Scientist: The target is an archaeal protein, subunit beta of ADP-forming acetate-CoA ligase II, or possibly one domain of it. The site spans several strands, a short helical stretch and nearby loops, including the N-terminus.

The target sequence: MLPEYELLSYEDSRQLAAKYGLPLVKGRRFRTLDEAKKIIHEFKPPFVLKVIGPGVMHKTEKRLIALNLESLDEISVAMDKLMRNAKGMNVDGFLMQEQKAGVELIIGGKRDTAFGAVVLFGSGGIMAELYGDVAMRVAPLSRKDALDMISETKARAFFTERGFRGRRADEEHVIKLLMETSRLMLNEQRVMELDFNPVIADSREAVIVDARILV

The starting 90-residue minibinder: MKEIYATIRESTYNGKEVKEIRLKSNLGKKEAEEFAKIAGGRFILEVGDKEPILYTSPLYSRFSLIANLLLAKQELSKKIGDLELHIKFE

In silico complex, binder last:
């Protein structure tokens, strides 16, 4: 029998993460352009637009996300495009977010039959997915565990004084997220898997852009 | 060098959408099955004369699947020595 899991909704994921001090990037839900007009002033461009709905939870694809939006006119065009791409899906509306720039990272958690709660860290993009550039530790994490996880991946280059390819981040923000993820996994037994991808980090903060929490 | 190639794709299993992980290796049958059992945990595992195949929910993330495979590599390496793991998404 296939395991039966459920993805938490956007709002449930946001509330659970907030309980542990895990910051999701600012976001507001809306359905219509008139609603977007009312909320757009709360955000700094560029904007990100995502499709939200029960059908979307099974098809998290880049075709359902629009990036680099600078104006309400661009948001309007993106809404039309996204609705065409979401044709046939059960859609509740859209999520507007501020687009963050910085070092892209992945933080994860899983409940392993042998090890219990395990926390995962990797650099974003192909390094984690193609080259298996991922560090793992059994929860609870000490601060030293979090430091070691970062240093074991190629993402460590972004946390040096020089950074890498013009990008630099302060690892203290990432250490905090790793330790809070550890606490979430230990305290929330129903969570089978979580995936914060990407986490965007720079010198001032580390924020979760997208959260998938499987129960 | 001992090597495992994991190919992950969207597929169907008994009419339901799944993520499928095919595990091709130069390991002995017993070692290949042990790797698959560790990597799969609660996933559906098919073994036999062919390469092991794991099936899981389409909701399971790519990152978590990578973690499953890396944990299995780590654990099996304790018994059989260094092991290379190659992961491909189709």
């Amino acid at each position: 029998m296939l395991p039966e899991y459920e993805l938490l909704s956007y709002e449930d994921s946001r509330q659970l993460a907030a309980k542990y001090g895990l910051p999701l990037v600012k976001g507001r839900r809306f359905r219509t352009l008139d609603e977007a007009k009312k909320i757009i002033h709360e955000f700094k461009p560029p904007f990100v637009l995502k499709v939200i709905g029960p059908g979307v939870m099974h098809k998290t694809e880049k075709r359902l996300i629009a990036l680099n939006l600078e104006s309400l006119d661009e948001i309007s065009v993106a809404m039309d495009k996204l609705m065409r791409n979401a044709k046939g899906m059960n859609v509740d509306g859209f999520l507007m977010q501020e687009q963050k720039a910085g070092v892209e990272l992945i933080i994860g958690g899983k409940r392993d039959t042998a090890f219990g709660a395990v926390v995962l860290f990797g650099s974003g993009g192909i390094m984690a997915e193609l080259y298996g550039d991922v560090a793992m530790r059994v929860a609870p994490l000490s601060r030293k565990d979090a430091l070691d996880m970062i240093s074991e991946t190629k993402a460590r280059a972004f946390f040096t004084e020089r950074g890498f390819r013009g990008r630099r981040a302060d690892e203290e923000h990432v250490i905090k997220l790793l330790m809070e993820t550890s606490r979430l996994m230990l305290n929330e037994q129903r969570v089978m898997e979580l995936d914060f991808n990407p986490v965007i980090a720079d010198s001032r903060e580390a924020v979760i852009v997208d959260a998938r929490i499987l129960v | 060098m001992k090597e495992i190639y994991a190919t992950i794709r969207e597929s169907t299993y008994n009419g339901k959408e799944v993520k499928e992980i095919r595990l091709k290796s130069n390991l002995g049958k017993k070692e290949a099955e042990e790797f698959a059992k560790i990597a799969g945990g609660r996933f559906i595992l098919e073994v036999g004369d062919k390469e092991p195949i794991l099936y899981t929910s389409p909701l399971y993330s790519r990152f978590s699947l990578i973690a499953n495979l890396l944990l299995a590599k780590q654990e099996l390496s304790k018994k059989i020595g260094d092991l290379e793991l190659h992961i491909k998404f189709e």

Colleague: The structures and outcomes we discuss are all model predictions, with no experimental test behind them.

Scientist: The first design makes T56V and F63L. On the binder's fourth strand, Thr56 grazes target Leu2 and Pro3. In its second helix, Phe63 rests against target Ile106, Ile107, Gly108, Leu120, Phe121 and Val134. Is the pair an upgrade?

Colleague: No, a predicted downgrade. Val56 has no lasting contact, Leu63 keeps only target Ile106 and Val134, and binder Val18 and Ile44 lose the target's N-terminus. Leucine may fill the hydrophobic patch less well, but either edit could contribute. The start remains the working design.

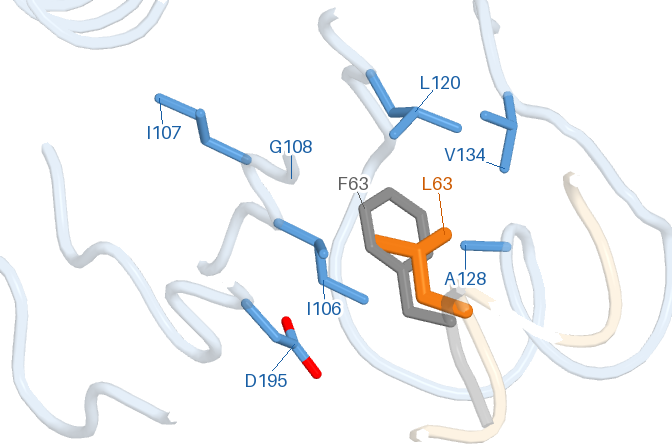
F63L near target Ile106, Leu120 and Val134, with the old side chain gray, the new one orange and target residues blue. Here and below, any dashes link polar atoms that lie close in one sampled model; the discussion ignores those that don't recur across predictions.

Scientist: Binder Ser64, next to that phenylalanine, hydrogen-bonds to target Glu193. What impact do F63A and S64G have on binding strength?

Colleague: Predicted binding strength decreases. Ala63 meets only target Asp195, and Gly64 just brushes Lys110 and Glu193. Giving up both the ring's packing and the hydrogen bond probably accounts for it.

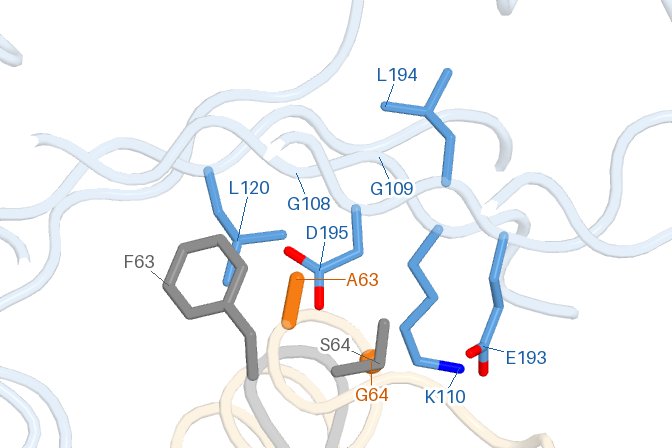
F63A and S64G with target Lys110, Leu120, Glu193 and Asp195.

Scientist: Further along the helix, binder Ala67 touches target Leu120. Is A67F worth it?

Colleague: Probably not; binding is predicted to fall. Phe67 reaches target Lys110, Val118, Leu120 and Met136, but binder Phe63 loses target Phe121, and binder Ser61 stops packing against target Asp195. The added bulk may unseat its neighbours.

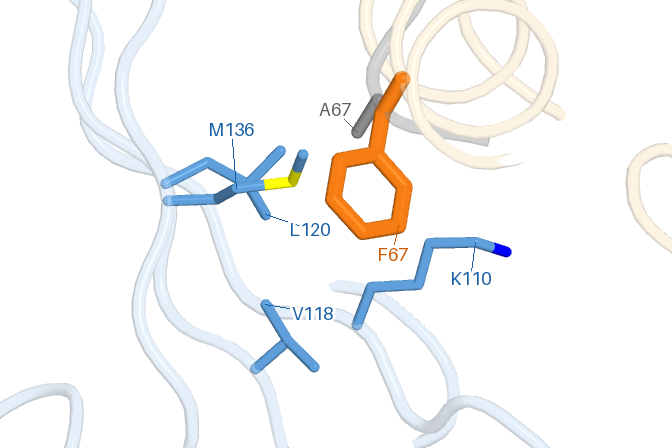
A67F among target Lys110, Val118, Leu120 and Met136.

Scientist: Lys16, on the binder's second strand, lies against target Leu2. Is binding worse or better with K16H?

Colleague: Worse, in the prediction. His16 makes no stable contact with the target. Lysine's long, flexible carbon chain may reach the leucine where a shorter ring cannot.

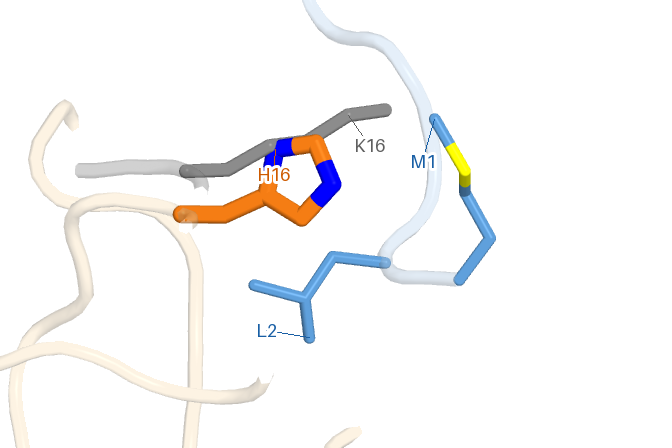
K16H beside target Met1 and Leu2.

Scientist: Binder Val18, on the same strand, also touches target Leu2. What does V18L do to affinity?

Colleague: It reduces the predicted affinity. Leu18 still touches that leucine, so the contacts don't explain the loss.

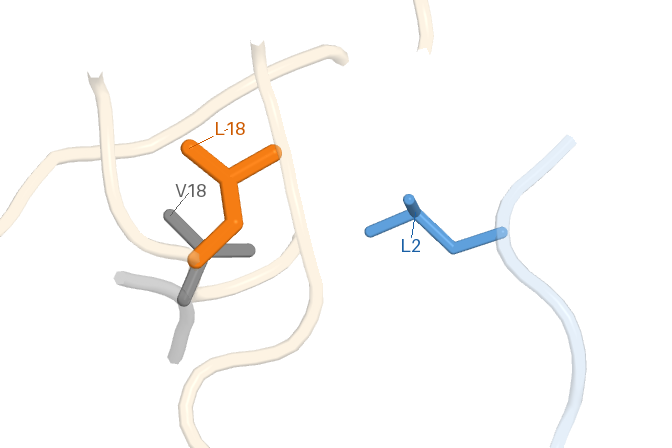
V18L beside target Leu2.

Scientist: Back to binder Ala67, whose methyl group meets target Leu120. Is A67G an upgrade?

Colleague: Yes, a predicted upgrade, and it enters the working design. Gly67 only skims target Leu120 and Met136, and binder Ser61 loses its backbone hydrogen bond to target Glu193. No new contact explains the gain. Glycine usually costs helix stability, but here having no side chain may let the helix settle more comfortably against the target.

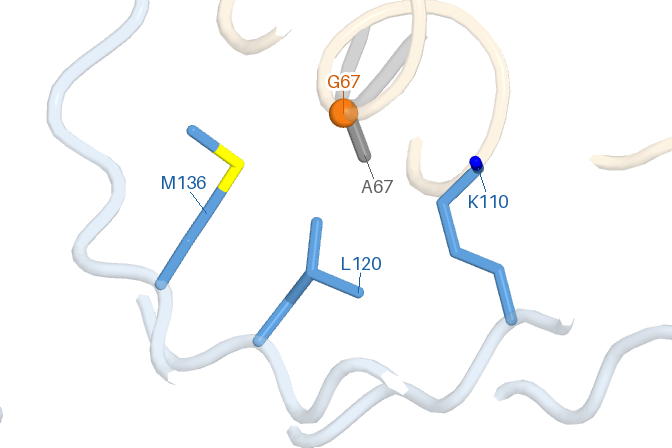
A67G with target Lys110, Leu120 and Met136.

Scientist: Now V47E with S64G. Val47 sits in a binder loop with no regular target contact, while Ser64 hydrogen-bonds to target Glu193. How is binding strength affected?

Colleague: Computed binding strength is about the same, so neither edit is kept. Glu47 finds no steady partner, and Gly64 only grazes target Lys110 and Glu193. Binder Ser61 regains its backbone bond to that glutamate, which might offset the lost serine.

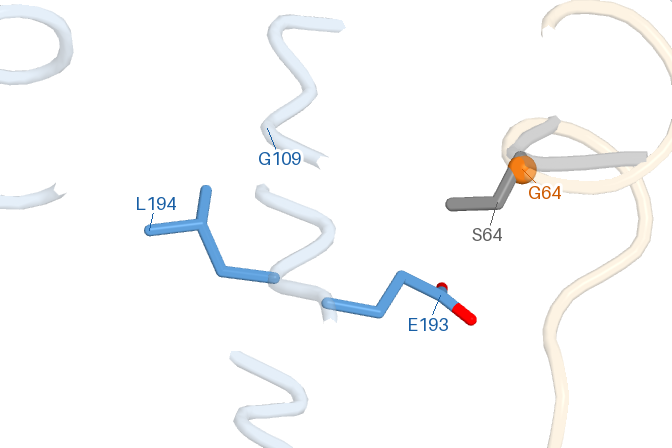
S64G near target Gly109, Glu193 and Leu194.

Scientist: In the working design, binder Phe63 covers its original patch plus target Ala128. Is F63L alone worth it?

Colleague: Probably not; weaker binding is expected. Leu63 holds target Ile106, Leu120 and Val134 but loses Ile107, Gly108, Phe121 and Ala128. In this setting, a flat ring seems to cover the surface better than a branched chain.

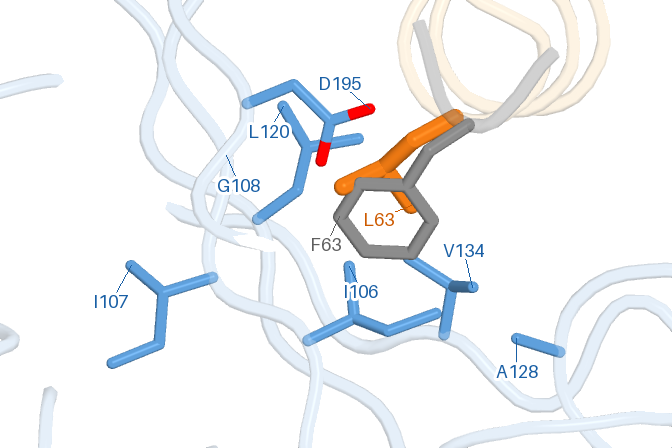
F63L with target Ile106, Gly108, Leu120, Ala128 and Val134.

Scientist: And V47E alone, at that loop position with no steady target partner? Is binding worse or better?

Colleague: Worse, as modelled. Glu47 still doesn't engage the target. Binder Phe89 loses target Glu129, while binder Tyr60 and Ser61 gain contacts. The effect may be indirect, and the contacts don't show why the edit is tolerated alongside S64G.

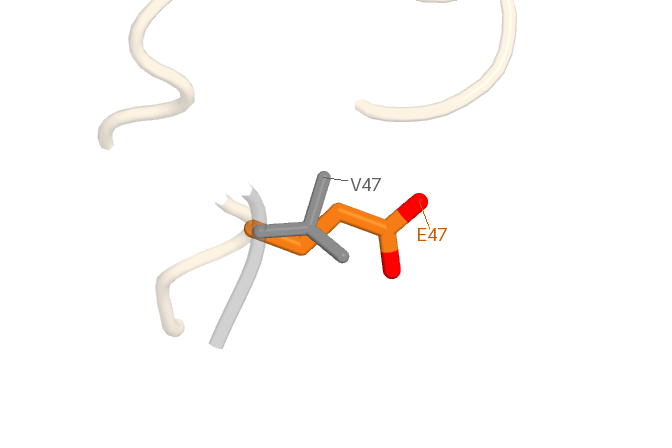
V47E, with no target residue close enough to draw.

Scientist: Ile44, on the binder's third strand, sits against target Met1 and Leu2. What does I44V do to affinity?

Colleague: It raises the predicted affinity, and joins A67G in the working design. Val44 keeps both contacts, and binder Tyr13 and Lys16 now also meet target Leu2. Trimming one carbon may let the target's N-terminus nestle against these strands.

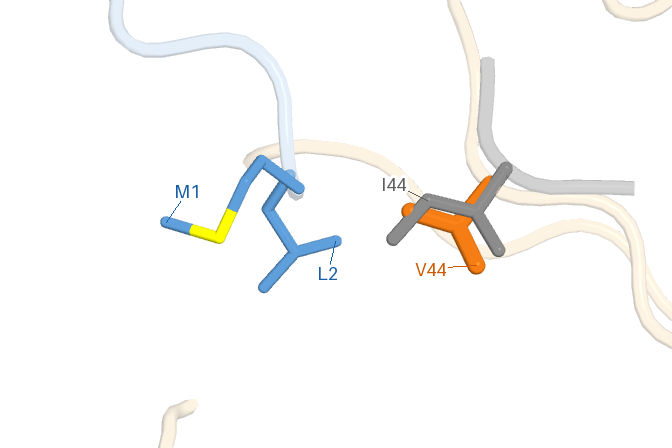
I44V beside target Met1 and Leu2.

Scientist: Take F43H with V44A. Binder Phe43, in a loop, lightly touches target Pro3 and Tyr5, and Val44 holds target Met1 and Leu2. Is that an upgrade?

Colleague: No, a large predicted downgrade. His43 makes the same faint contacts, but Ala44 loses target Met1, and binder Lys16 trades target Leu2 for a salt bridge with Glu4. Too little hydrophobic surface may remain there, though the two edits can't be separated.

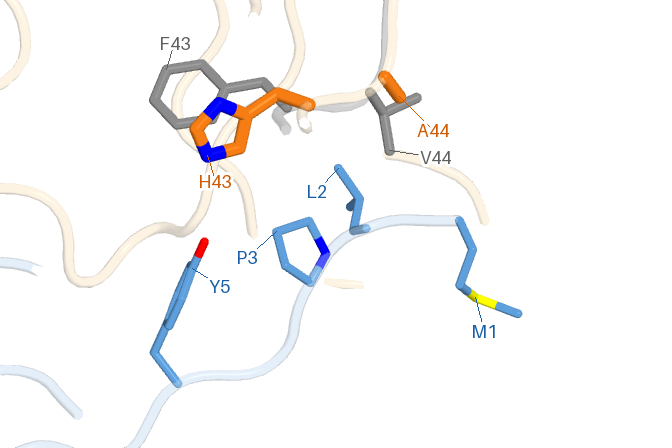
F43H and V44A with target Met1, Leu2, Pro3 and Tyr5.

Scientist: In the binder's second helix, Gly67 skims target Leu120 and Met136, and Leu71 leans on target Phe115 and Met136. What is the impact of G67Q with L71M?

Colleague: Predicted binding strength decreases sharply. Gln67 presses against target Leu120 and Val134, and Met71 adds target Asp112. However, binder Arg62 loses its salt bridge to target Glu129, and binder Phe63 loses target Phe121. Crowding at position 67 would fit the A67F result, but L71M may share the blame.

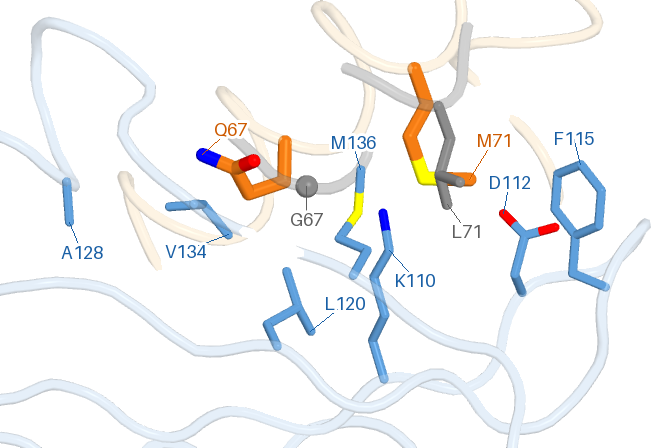
G67Q and L71M with target Asp112, Phe115, Leu120, Val134 and Met136.

Scientist: Binder Phe63 currently contacts target Ile106, Gly108, Leu120, Phe121, Ala128 and Val134. Is F63Y worth it?

Colleague: Probably not; binding is predicted to fall steeply. Tyr63 keeps most of the packing and hydrogen-bonds to the backbone of target Phe121 and Gly122. Those bonds may not repay the cost of stripping water from a hydroxyl and fitting it into a snug hydrophobic site.

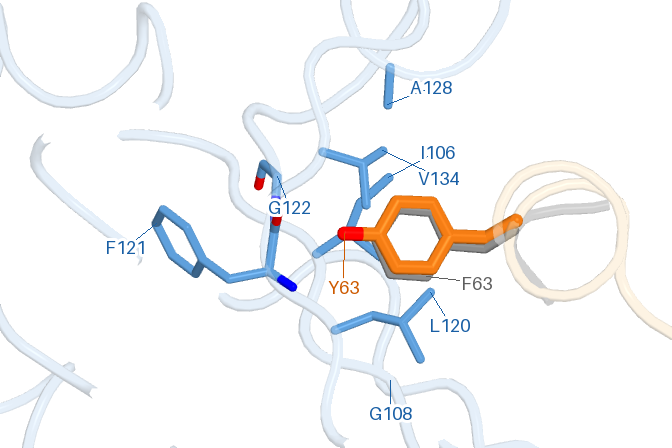
F63Y among target Ile106, Leu120, Phe121, Gly122 and Val134.

Scientist: In the binder loop before that helix, Leu59 touches target Met57 and Leu214, while Ser61 hydrogen-bonds to target Glu193 and rests on Asp195. Is binding worse or better with L59A and S61R?

Colleague: Much worse, by prediction. Ala59 has only a backbone hydrogen bond to target Arg212. Arg61 forms salt bridges with target Glu61, Asp195 and Asp210 and bonds to the backbone of Asn197, but it also lies against the positive Arg212. Contacts with target Leu2, Tyr5 and Thr113 drop away elsewhere. Repulsion and lost packing may together outweigh the new bridges.

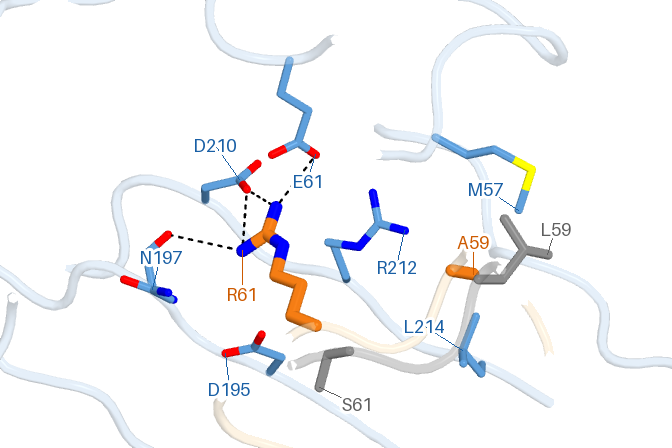
L59A and S61R with target Met57, Glu61, Asp195, Asp210, Arg212 and Leu214.

Scientist: Asn68, in the binder's second helix, hydrogen-bonds to target Lys110. What does N68I do to affinity?

Colleague: It greatly reduces the computed affinity. Ile68 touches the lysine but cannot accept its hydrogen bond, and the salt bridge from binder Arg62 to target Glu129 disappears. The lysine's charged tip probably needs a polar partner.

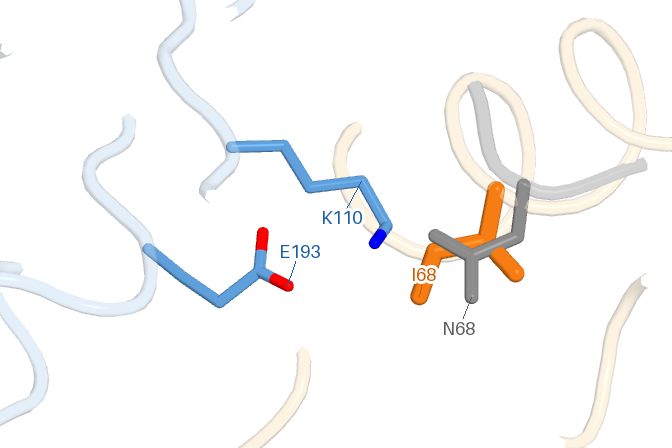
N68I with target Lys110 and Glu193.

Scientist: Consider Y60V with I87M. Binder Tyr60, in the loop, lies against target Tyr5 and Glu193. Ile87, on the binder's fifth strand, brushes target Glu129 and Leu130. Is this an upgrade?

Colleague: Yes, a predicted upgrade, and both edits enter the working design. Val60 keeps only target Tyr5, and Met87 extends its light contacts to target Ala128 and Gly132. Binder Ser61 gains a backbone hydrogen bond to target Glu193 and a hydrogen bond to Asp195. A smaller neighbour may help position the serine, but neither edit can be credited alone.

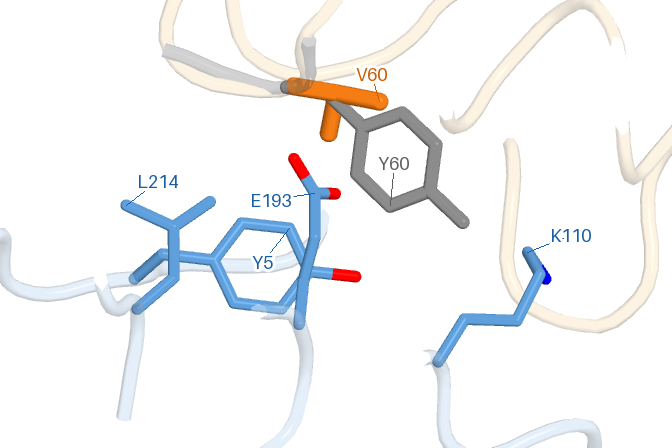
Y60V with target Tyr5, Lys110, Glu193 and Leu214.

Scientist: Tyr13, on the binder's first strand, touches target Leu2, and Phe63 covers target Ile106, Gly108, Leu120, Phe121 and Val134. What impact do Y13F and F63L have?

Colleague: Predicted binding strength is essentially unaffected, so the working design stays. Phe13 has no stable contact, and Leu63 meets target Ile106, Leu120, Val134 and Asp195. Binder Arg62 and Ile66 add packing against target Glu129 and Val134, respectively, which may compensate. The cost of leucine therefore seems to depend on the surrounding sequence.

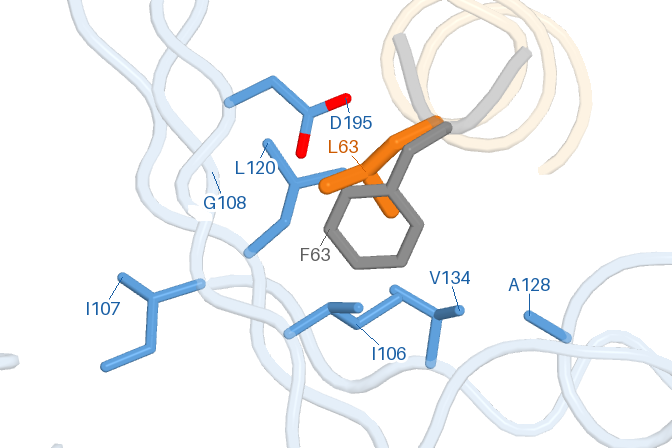
F63L near target Ile106, Leu120, Val134 and Asp195.

Scientist: Which design comes out best overall?

Colleague: The one carrying I44V, Y60V, A67G and I87M. It is predicted to bind far better than the start, and its interface is modelled with confidence.

Its sequence: MKEIYATIRESTYNGKEVKEIRLKSNLGKKEAEEFAKIAGGRFVLEVGDKEPILYTSPLVSRFSLIGNLLLAKQELSKKIGDLELHMKFE

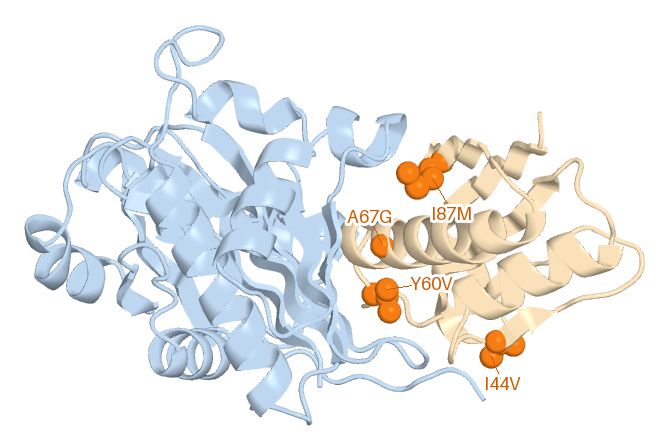
The whole final complex, with the target pale blue, the binder pale orange and side chains that differ from the start as orange spheres.

Scientist: What does this target want from a binder?

Colleague: The predictions favor a helix that lays Phe63 on the hydrophobic patch around target Ile106, Leu120 and Val134, with glycine a turn later at binder position 67. Around that core they favor polar partners: binder Asn68 for target Lys110, and binder Ser61 for target Glu193 and Asp195. Binder Arg62 pairs with target Glu129 and binder Leu71 covers target Phe115 and Met136, though no edit isolates those two or Ser61.

At the target's N-terminus, they favor valines at binder positions 18 and 44 and the long chain of Lys16. Val60 and Met87 are supported only as a pair.

They disfavor bulk at binder position 67, tyrosine at 63, isoleucine at 68 and glutamate alone at 47, while leucine at 63 at best breaks even. Extra contacts are no guarantee here, since several designs that add packing, hydrogen bonds or salt bridges are predicted to bind worse.